A surface that mixes charged and hydroxyl-bearing side chains with a few nonpolar patches poses a chemical problem: a binder must cover the patches while giving polar groups partners to replace the water they lose. Here that surface belongs to an ArsR family transcriptional regulator from Desulfovibrionaceae, and the binder is an 86-residue minibinder. Every structure and outcome comes from prediction rather than measurement, so effects on binding are at best reasonable guesses.

Target sequence: MSKHYPEEVTESLRLHVLRSLVEVGGTTNDSILLTRAHKYAFESFGRDRFRAELRWMERNGLIEFKQIEDSDCYRVELLDYGNDVCHGREMLDGVQNPMLRR

Starting binder: NRLSRVIKERGGGITEEDLEDHVVMMAEEKAEKEGPLSEEKMREVAKKHLRQASAINLGGLPEEIIDKLTELFLKRMKEVLAERAQ

Modelled complex:
């Protein structure tokens, strides 16, 4: 028996991450992104689940997601495609459409 | 004031509030995972973590700022541990 998070919540989280990356200047660590997500509306996402979503975003070309050697910190960098998806210039199934919500 | 200038020069759009909230969240996570520790050990954990976390975006923080954030980290960690002891 498995539980699924609603897909629309996950898609909203992914858009929020992209927007956060734009707001912070394109690069930050995963802990700052998680903090911002918790303050916004995503308190239910623990660190492991949040990192799984960042890995999904990396697999889809939105970000780079790299662990810093011998630390519990990850560097997260917004890629051009992620910036385009964030601003509605491109569309990706799995990320909330920014143009539908303004 | 000094932290705000370092962040403005090195952090892109990261705010002082972002950094302080990050510190609080990490303290909560460490308290949950590690449980009770001596104050000396808590301070050691906090400083190590803060130096590692600040290097990614800020090129490292002055020790004065690390000390200030360490006290915030310790304060929150102690609060969580006290709540759990209930």
């Amino acid at each position: 028996m498995s539980k699924h998070y609603p897909e629309e919540v996950t898609e909203s989280l992914r858009l929020h991450v992209l927007r956060s990356l734009v707001e912070v200047g394109g690069t930050t660590n995963d802990s700052i992104l998680l903090t911002r997500a918790h303050k916004y509306a995503f308190e239910s996402f623990g660190r492991d689940r949040f990192r799984a979503e960042l890995r999904w975003m990396e697999r889809n070309g939105l970000i780079e997601f790299k662990q810093i050697e011998d630390s519990d910190c990850y560097r997260v960098e917004l890629l051009d495609y992620g910036n385009d998806v964030c601003h509605g210039r491109e569309m990706l199934d799995g990320v909330q459409n920014p143009m539908l919500r303004r | 004031n000094r932290l705000s200038r370092v962040i403005k020069e090195r952090g892109g759009g990261i705010t002082e509030e972002d950094l302080e909230d990050h510190v609080v969240m990490m303290a909560e996570e460490k308290a949950e995972k590690e449980g009770p520790l001596s104050e000396e050990k808590m301070r050691e954990v906090a400083k190590k973590h803060l130096r590692q976390a600040s290097a990614i975006n800020l090129g490292g923080l002055p020790e004065e700022i690390i000390d200030k954030l360490t006290e915030l980290f310790l304060k929150r960690m102690k609060e969580v541990l006290a709540e759990r002891a209930q």

At the start, the binder's second helix lies along the target's S31 to K39 stretch, and its third reaches the target's T28, N29, I68 and S71. Each variant is compared with the baseline, the best design so far.

## Variant 1

G to I at position 13 with M to G at position 25 ranks far worse. In the baseline, the binder's loop residue G13 shares a backbone hydrogen bond with the target's V24, and its M25 rests on the target's L34, T35 and H38. The variant has no reliable pose. Isoleucine may restrict the loop, while glycine removes a nonpolar side chain and tends to weaken helices; either could be responsible.

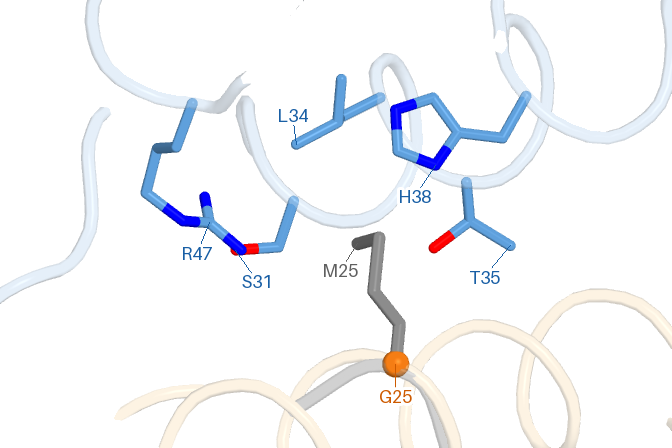
M to G at position 25, overlaid on the earlier pose near L34, T35 and H38, with the old side chain gray, the new residue orange and the target's residues blue. Throughout, dashed lines are the polar contacts of just the one model drawn; the description keeps to bonds found in a majority of the models.

## Variant 2

E to K at position 34 ranks better and is carried forward. Neither residue at this second-helix position holds a steady contact with the target. Elsewhere, binder M26 gains packing on target S31, while binder I14 and I56 lose it on target I32 and C73. These shifts do not clearly explain the gain.

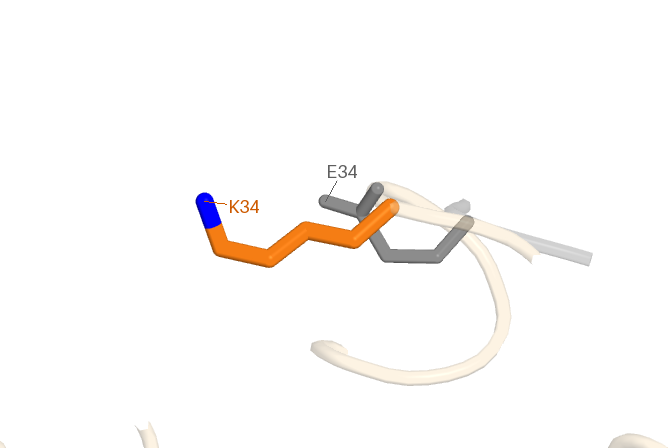
E to K at position 34, with no target residue close enough to draw.

## Variant 3

With D to L at position 21 and E to Y at position 29, the design ranks far worse. The binder's D21 and E29 form salt bridges with the target's K39 and R47, respectively. Both replacements are uncharged, and no dependable pose remains. Lost charge pairing is a likely cause, though the changes cannot be separated.

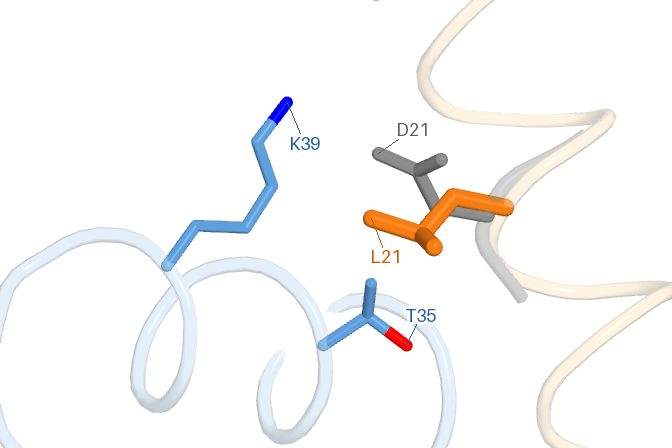
D to L at position 21, overlaid on the earlier pose beside target T35 and K39.

## Variant 4

E to I at position 29 ranks worse. The binder's glutamate both lies against the target's R47 and pairs with its charge, whereas the isoleucine variant cannot be placed with confidence. Nonpolar bulk seems a poor substitute for the acid.

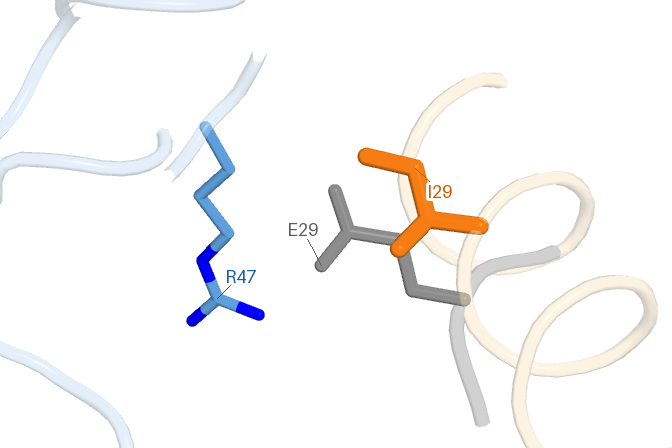
E to I at position 29, beside target R47.

## Variant 5

A better ranking follows H to F at position 22, which joins the baseline. Both rings sit on the target's S31 and I32, and the less polar phenylalanine may suit I32 better. Binder I14 also regains I32, although binder M26 leaves target S31 and binder H49 loses a hydrogen bond to target D72.

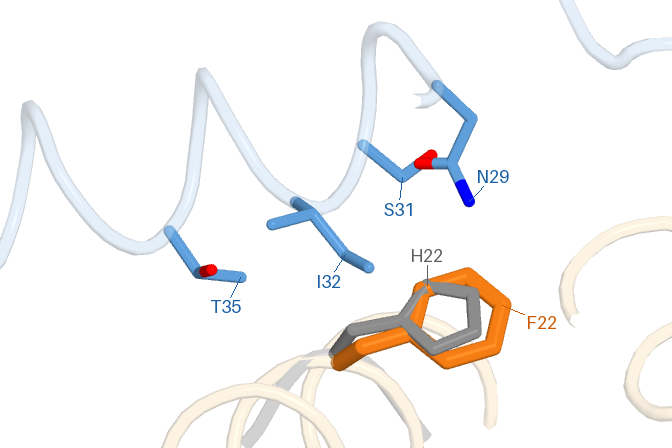
H to F at position 22, near target S31, I32 and T35.

## Variant 6

E to T at position 29 ranks far worse. The baseline's salt bridge to the target's R47 gives way to an uncertain pose. Threonine is polar but short and neutral, which suggests that polarity alone is not enough. Like isoleucine, it also branches close to the backbone, which helices tolerate less well.

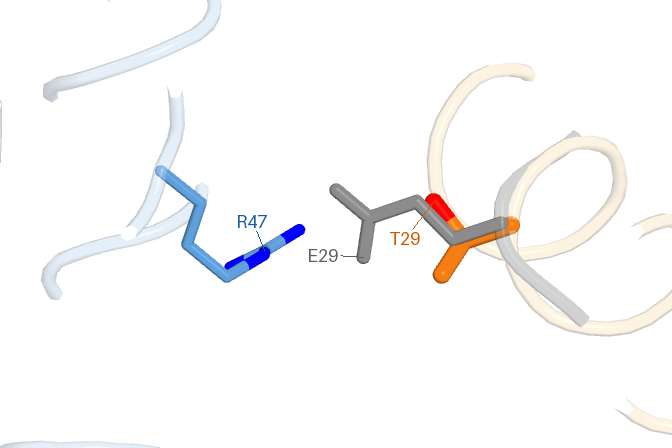
E to T at position 29, beside target R47.

## Variant 7

K to E at position 68 leaves the ranking about the same and is not kept. This position in the binder's fourth helix has no steady target contact with either charge, consistent with the lack of effect.

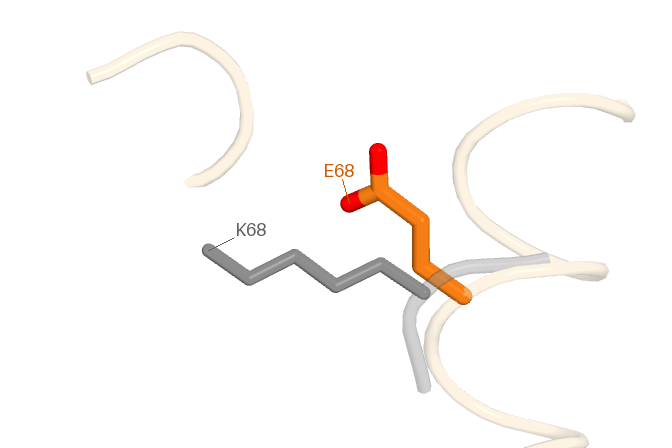
K to E at position 68, with no target residue in range.

## Variant 8

D to P at position 18 makes the design rank far worse. The binder's D18 touches the target's I32 and forms a salt bridge with its R36; with proline, no trustworthy pose emerges. Proline removes the charge and lacks the backbone NH used in helical hydrogen bonding, so both pairing and helix shape may suffer.

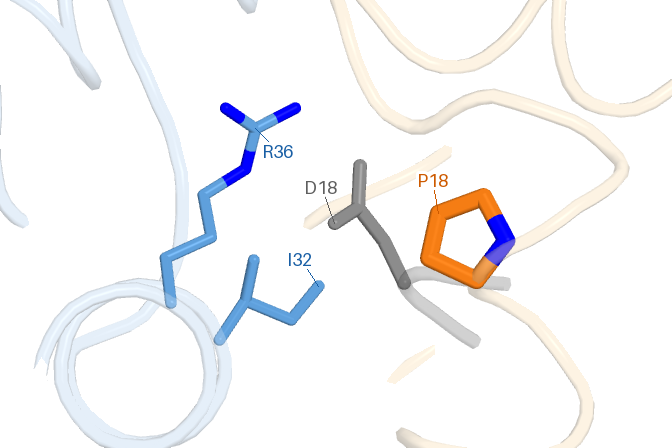
D to P at position 18, overlaid on the earlier pose near target I32 and R36.

## Variant 9

F to S at position 22 together with H to E at position 49 ranks far better, and both enter the baseline. The binder's S22 keeps the packing on target S31 and I32 and adds a hydrogen bond from its backbone to target T35. In the third helix, H49 only grazes target D72, whereas E49 meets target S71 and hydrogen bonds to the D72 backbone, despite the nearby like charge.

Binder D18 also gains a salt bridge to target K39, and binder N57 loses its bond to the backbone of target T27. A smaller residue at 22 may let the helix settle closer, but this pair alone cannot assign the credit.

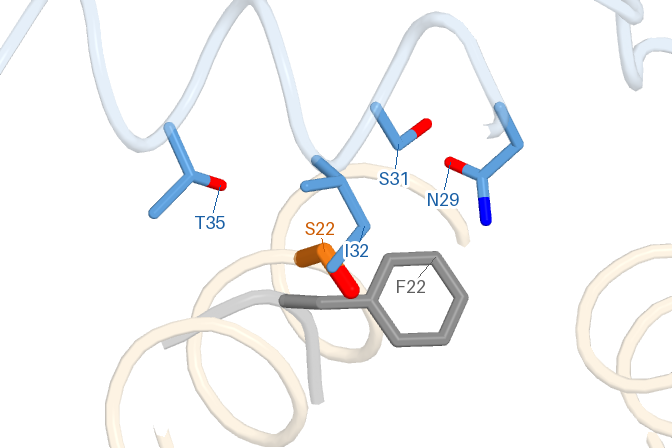
F to S at position 22, near target S31, I32 and T35.

## Variant 10

Combining S to F at position 22 with K to E at position 68 ranks far worse. The binder's F22 still covers target S31 and I32, but its backbone bond to target T35 disappears, as does the bridge from binder D18 to target K39. Position 68 remains out of contact and made little difference alone, so phenylalanine is the likelier cause.

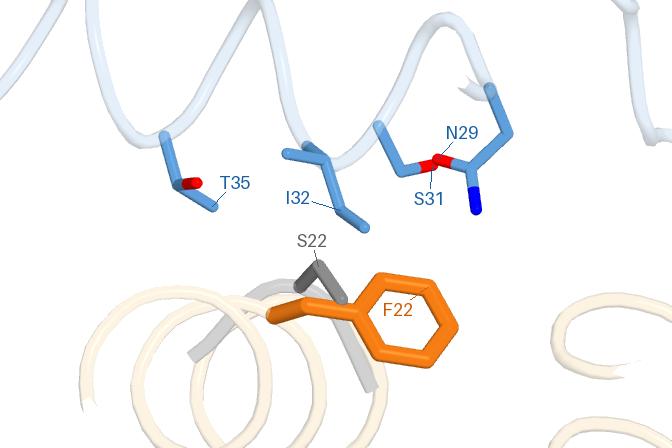
S to F at position 22, among target N29, S31, I32 and T35.

## Variant 11

S to F at position 22 with E to T at position 29 ranks far worse. In the baseline, binder S22 engages target S31, I32 and T35, while binder E29 bridges to target R47 and R51. The variant lacks a credible pose, plausibly because it both adds bulk and removes a charge partner.

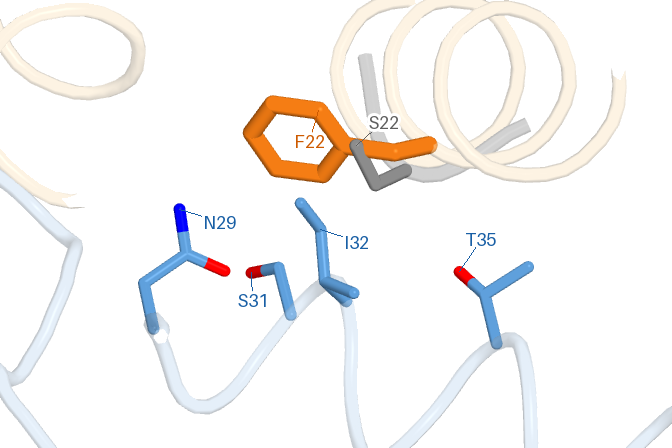
S to F at position 22, with target S31, I32 and T35 nearby.

## Variant 12

On its own, S to F at position 22 ranks far worse. Packing on target S31 and I32 persists, but the backbone bond to target T35 goes, along with bridges from binder D18 to target K39 and binder E29 to target R51. This isolates serine's advantage when E49 is present. The ring may hold the helix away from its partners, although size cannot be everything, since phenylalanine outranked the smaller histidine.

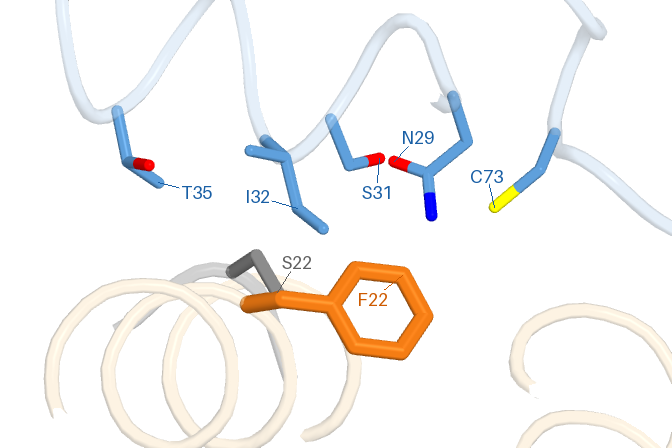
S to F at position 22, near target S31, I32, T35 and C73.

## Variant 13

The design ranks better with E to H at position 49 and K to E at position 68, and both are retained. The binder's E49 contacts with target S71 and D72 give way to a histidine that only brushes target N29, S31 and C73. Position 68 still makes no steady contact.

Binder M26 now meets target C73, Q52 hydrogen bonds to target N29, and I56 reaches target T27, while D18 loses its bridge to target K39. Relief of repulsion from D72 may help, but neither change is tested alone on this baseline.

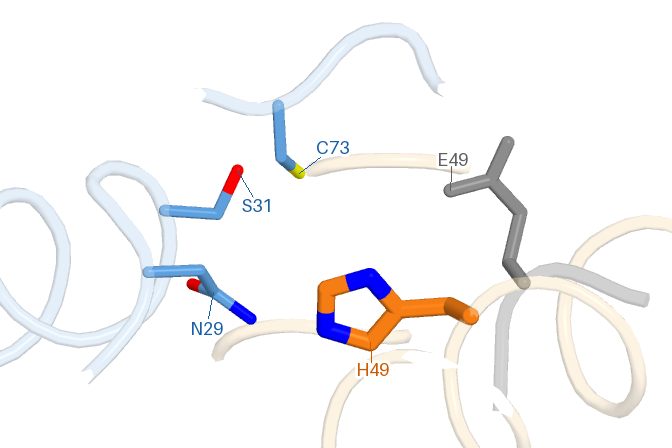
E to H at position 49, with the old binder overlaid on the new pose near target N29, S31 and C73.

## Variant 14

N to R at position 57 ranks about level, so the baseline stands. The binder's asparagine hydrogen bonds to target T28 and the T27 backbone. The longer arginine instead bonds to the target's V24 backbone and lies against its G25 and T27, apparently an even trade.

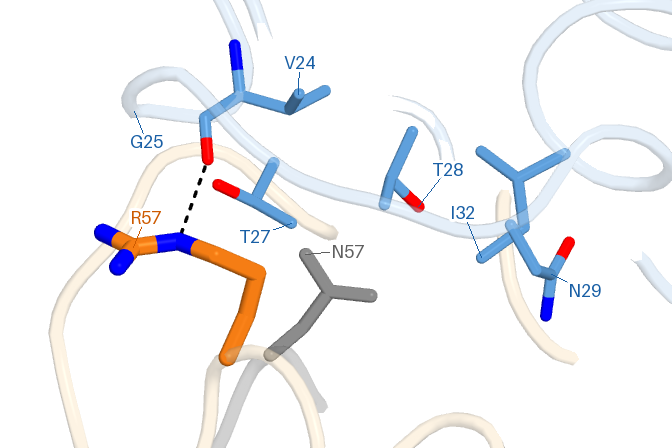
N to R at position 57, near target V24, G25, T27 and T28.

## Variant 15

G to N at position 12 plus Q to W at position 52 ranks worse. In the binder's loop, N12 presses on target V24, which glycine only skims. Binder W52 spreads over target T28, N29, I68 and R75 but lacks glutamine's hydrogen bond to N29, and binder E17 loses its bridge to target K39. The added packing may not repay these polar losses, though neither change is isolated.

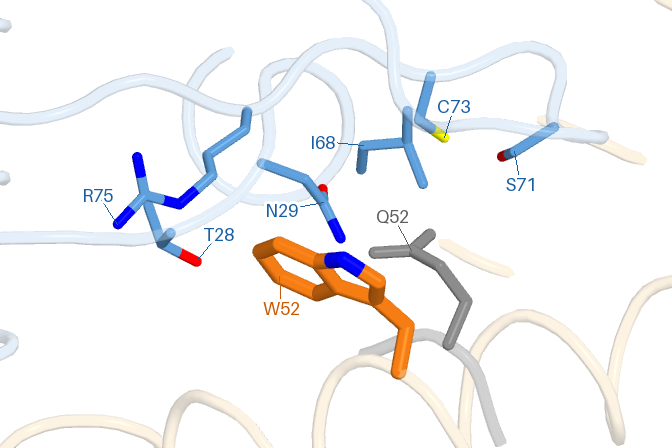
Q to W at position 52, near target T28, N29, I68 and R75.

## Variant 16

G to R at position 13 and H to N at position 49 together rank far worse. Binder R13 lies against target E23 and V24, which glycine scarcely reaches, and binder N49 retains only a faint touch on target C73. The contacts hardly explain the drop. The loop may need glycine's flexibility, but both replacements of G13 come with another change.

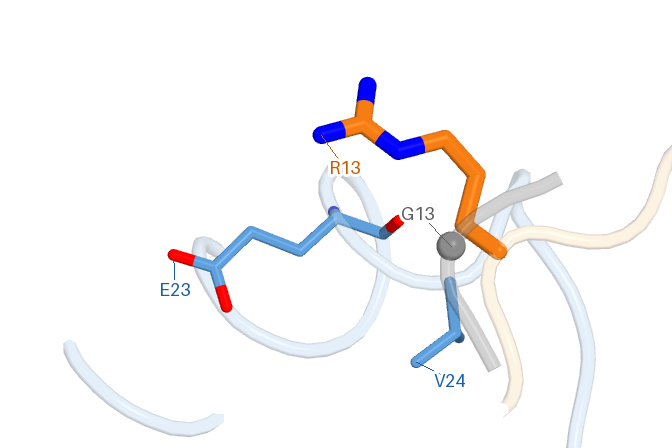
G to R at position 13, beside target E23 and V24.

## Variant 17

A far worse ranking results from D to N at position 18 with S to V at position 22. In the baseline, binder D18 pairs with target R36 and binder S22 sits on target S31 and I32; the variant has no reliable placement. Asparagine removes the charge and valine adds branched bulk, so either could disturb the fit.

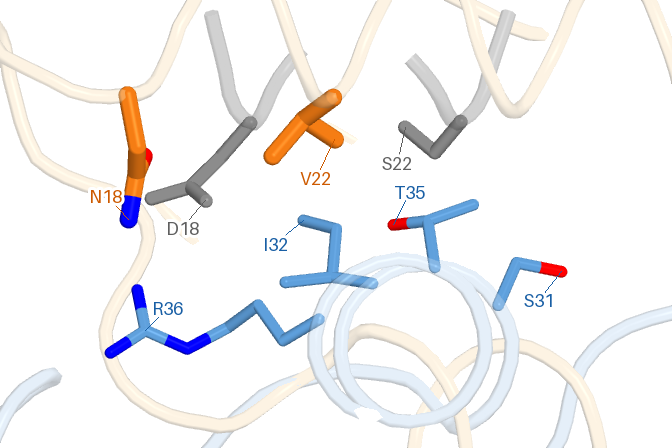
S to V at position 22 and D to N at position 18, overlaid on the earlier pose near target S31, I32, T35 and R36.

## Variant 18

D to Y at position 21 ranks far worse. Tyrosine keeps the contact with target T35 and adds packing and a hydrogen bond to target H38, but gives up the salt bridge to target K39. Although binder D18 picks up K39, binder S22 lifts off target S31 and I32. The ring probably shifts the helix as well as removing a well-placed charge.

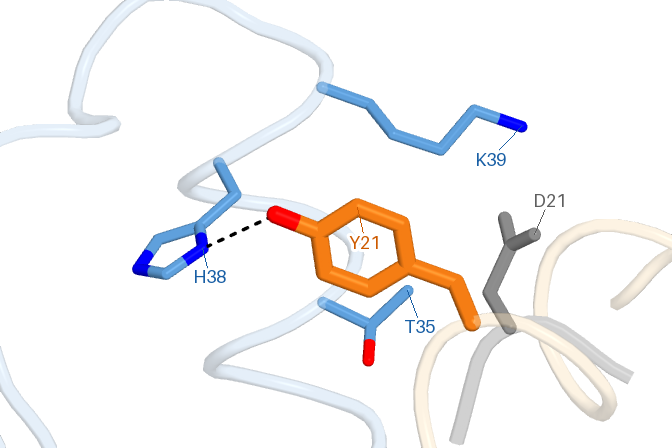
D to Y at position 21, near target T35, H38 and K39.

## Variant 19

I to L at position 7 with K to Q at position 30 ranks worse. Neither binder position, in the first and second helices respectively, contacts the target steadily before or after. Binder Q52 loses its hydrogen bond to target N29, but the contacts do not show why.

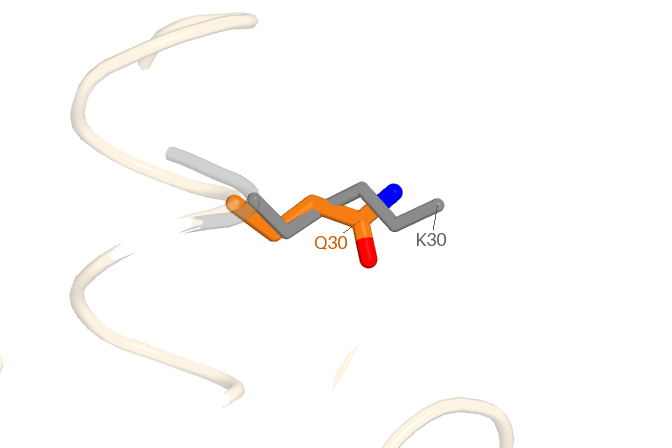
K to Q at position 30, with no target residue near enough to show.

## The resulting design

The best design overall is variant 13, which ranks far better than the start and has a confidently predicted interface. Its net changes are H to S at position 22, E to K at position 34 and K to E at position 68.

Final binder: NRLSRVIKERGGGITEEDLEDSVVMMAEEKAEKKGPLSEEKMREVAKKHLRQASAINLGGLPEEIIDELTELFLKRMKEVLAERAQ

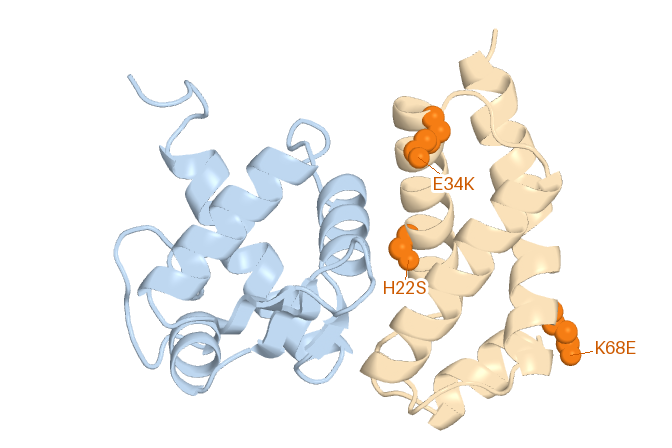
The final complex, with the target pale blue, the binder pale orange and side chains that differ from the start as orange spheres.

## What this target wants

The predictions favor an acidic face on the binder's second helix, with E17 and D21 meeting target K39, D18 meeting target R36, and E29 meeting target R47. Among these acids they favor a small serine at 22, against target S31 and I32. Nonpolar packing comes from binder I14 on target I32, M25 on target L34 and T35, M26 on target C73, and I56 on target T27 and T28, though none is tested alone.

On the third helix, hydrogen-bonding side chains fit the modelled interface: Q52 at target N29, and asparagine or arginine at 57. Histidine at 49 and the binder's loop glycines are worth keeping, on evidence from paired changes only. The predictions disfavor neutral replacements at 18, 21 and 29, proline at 18, and rings in place of D21 or S22, even where a larger side chain touches more of the target.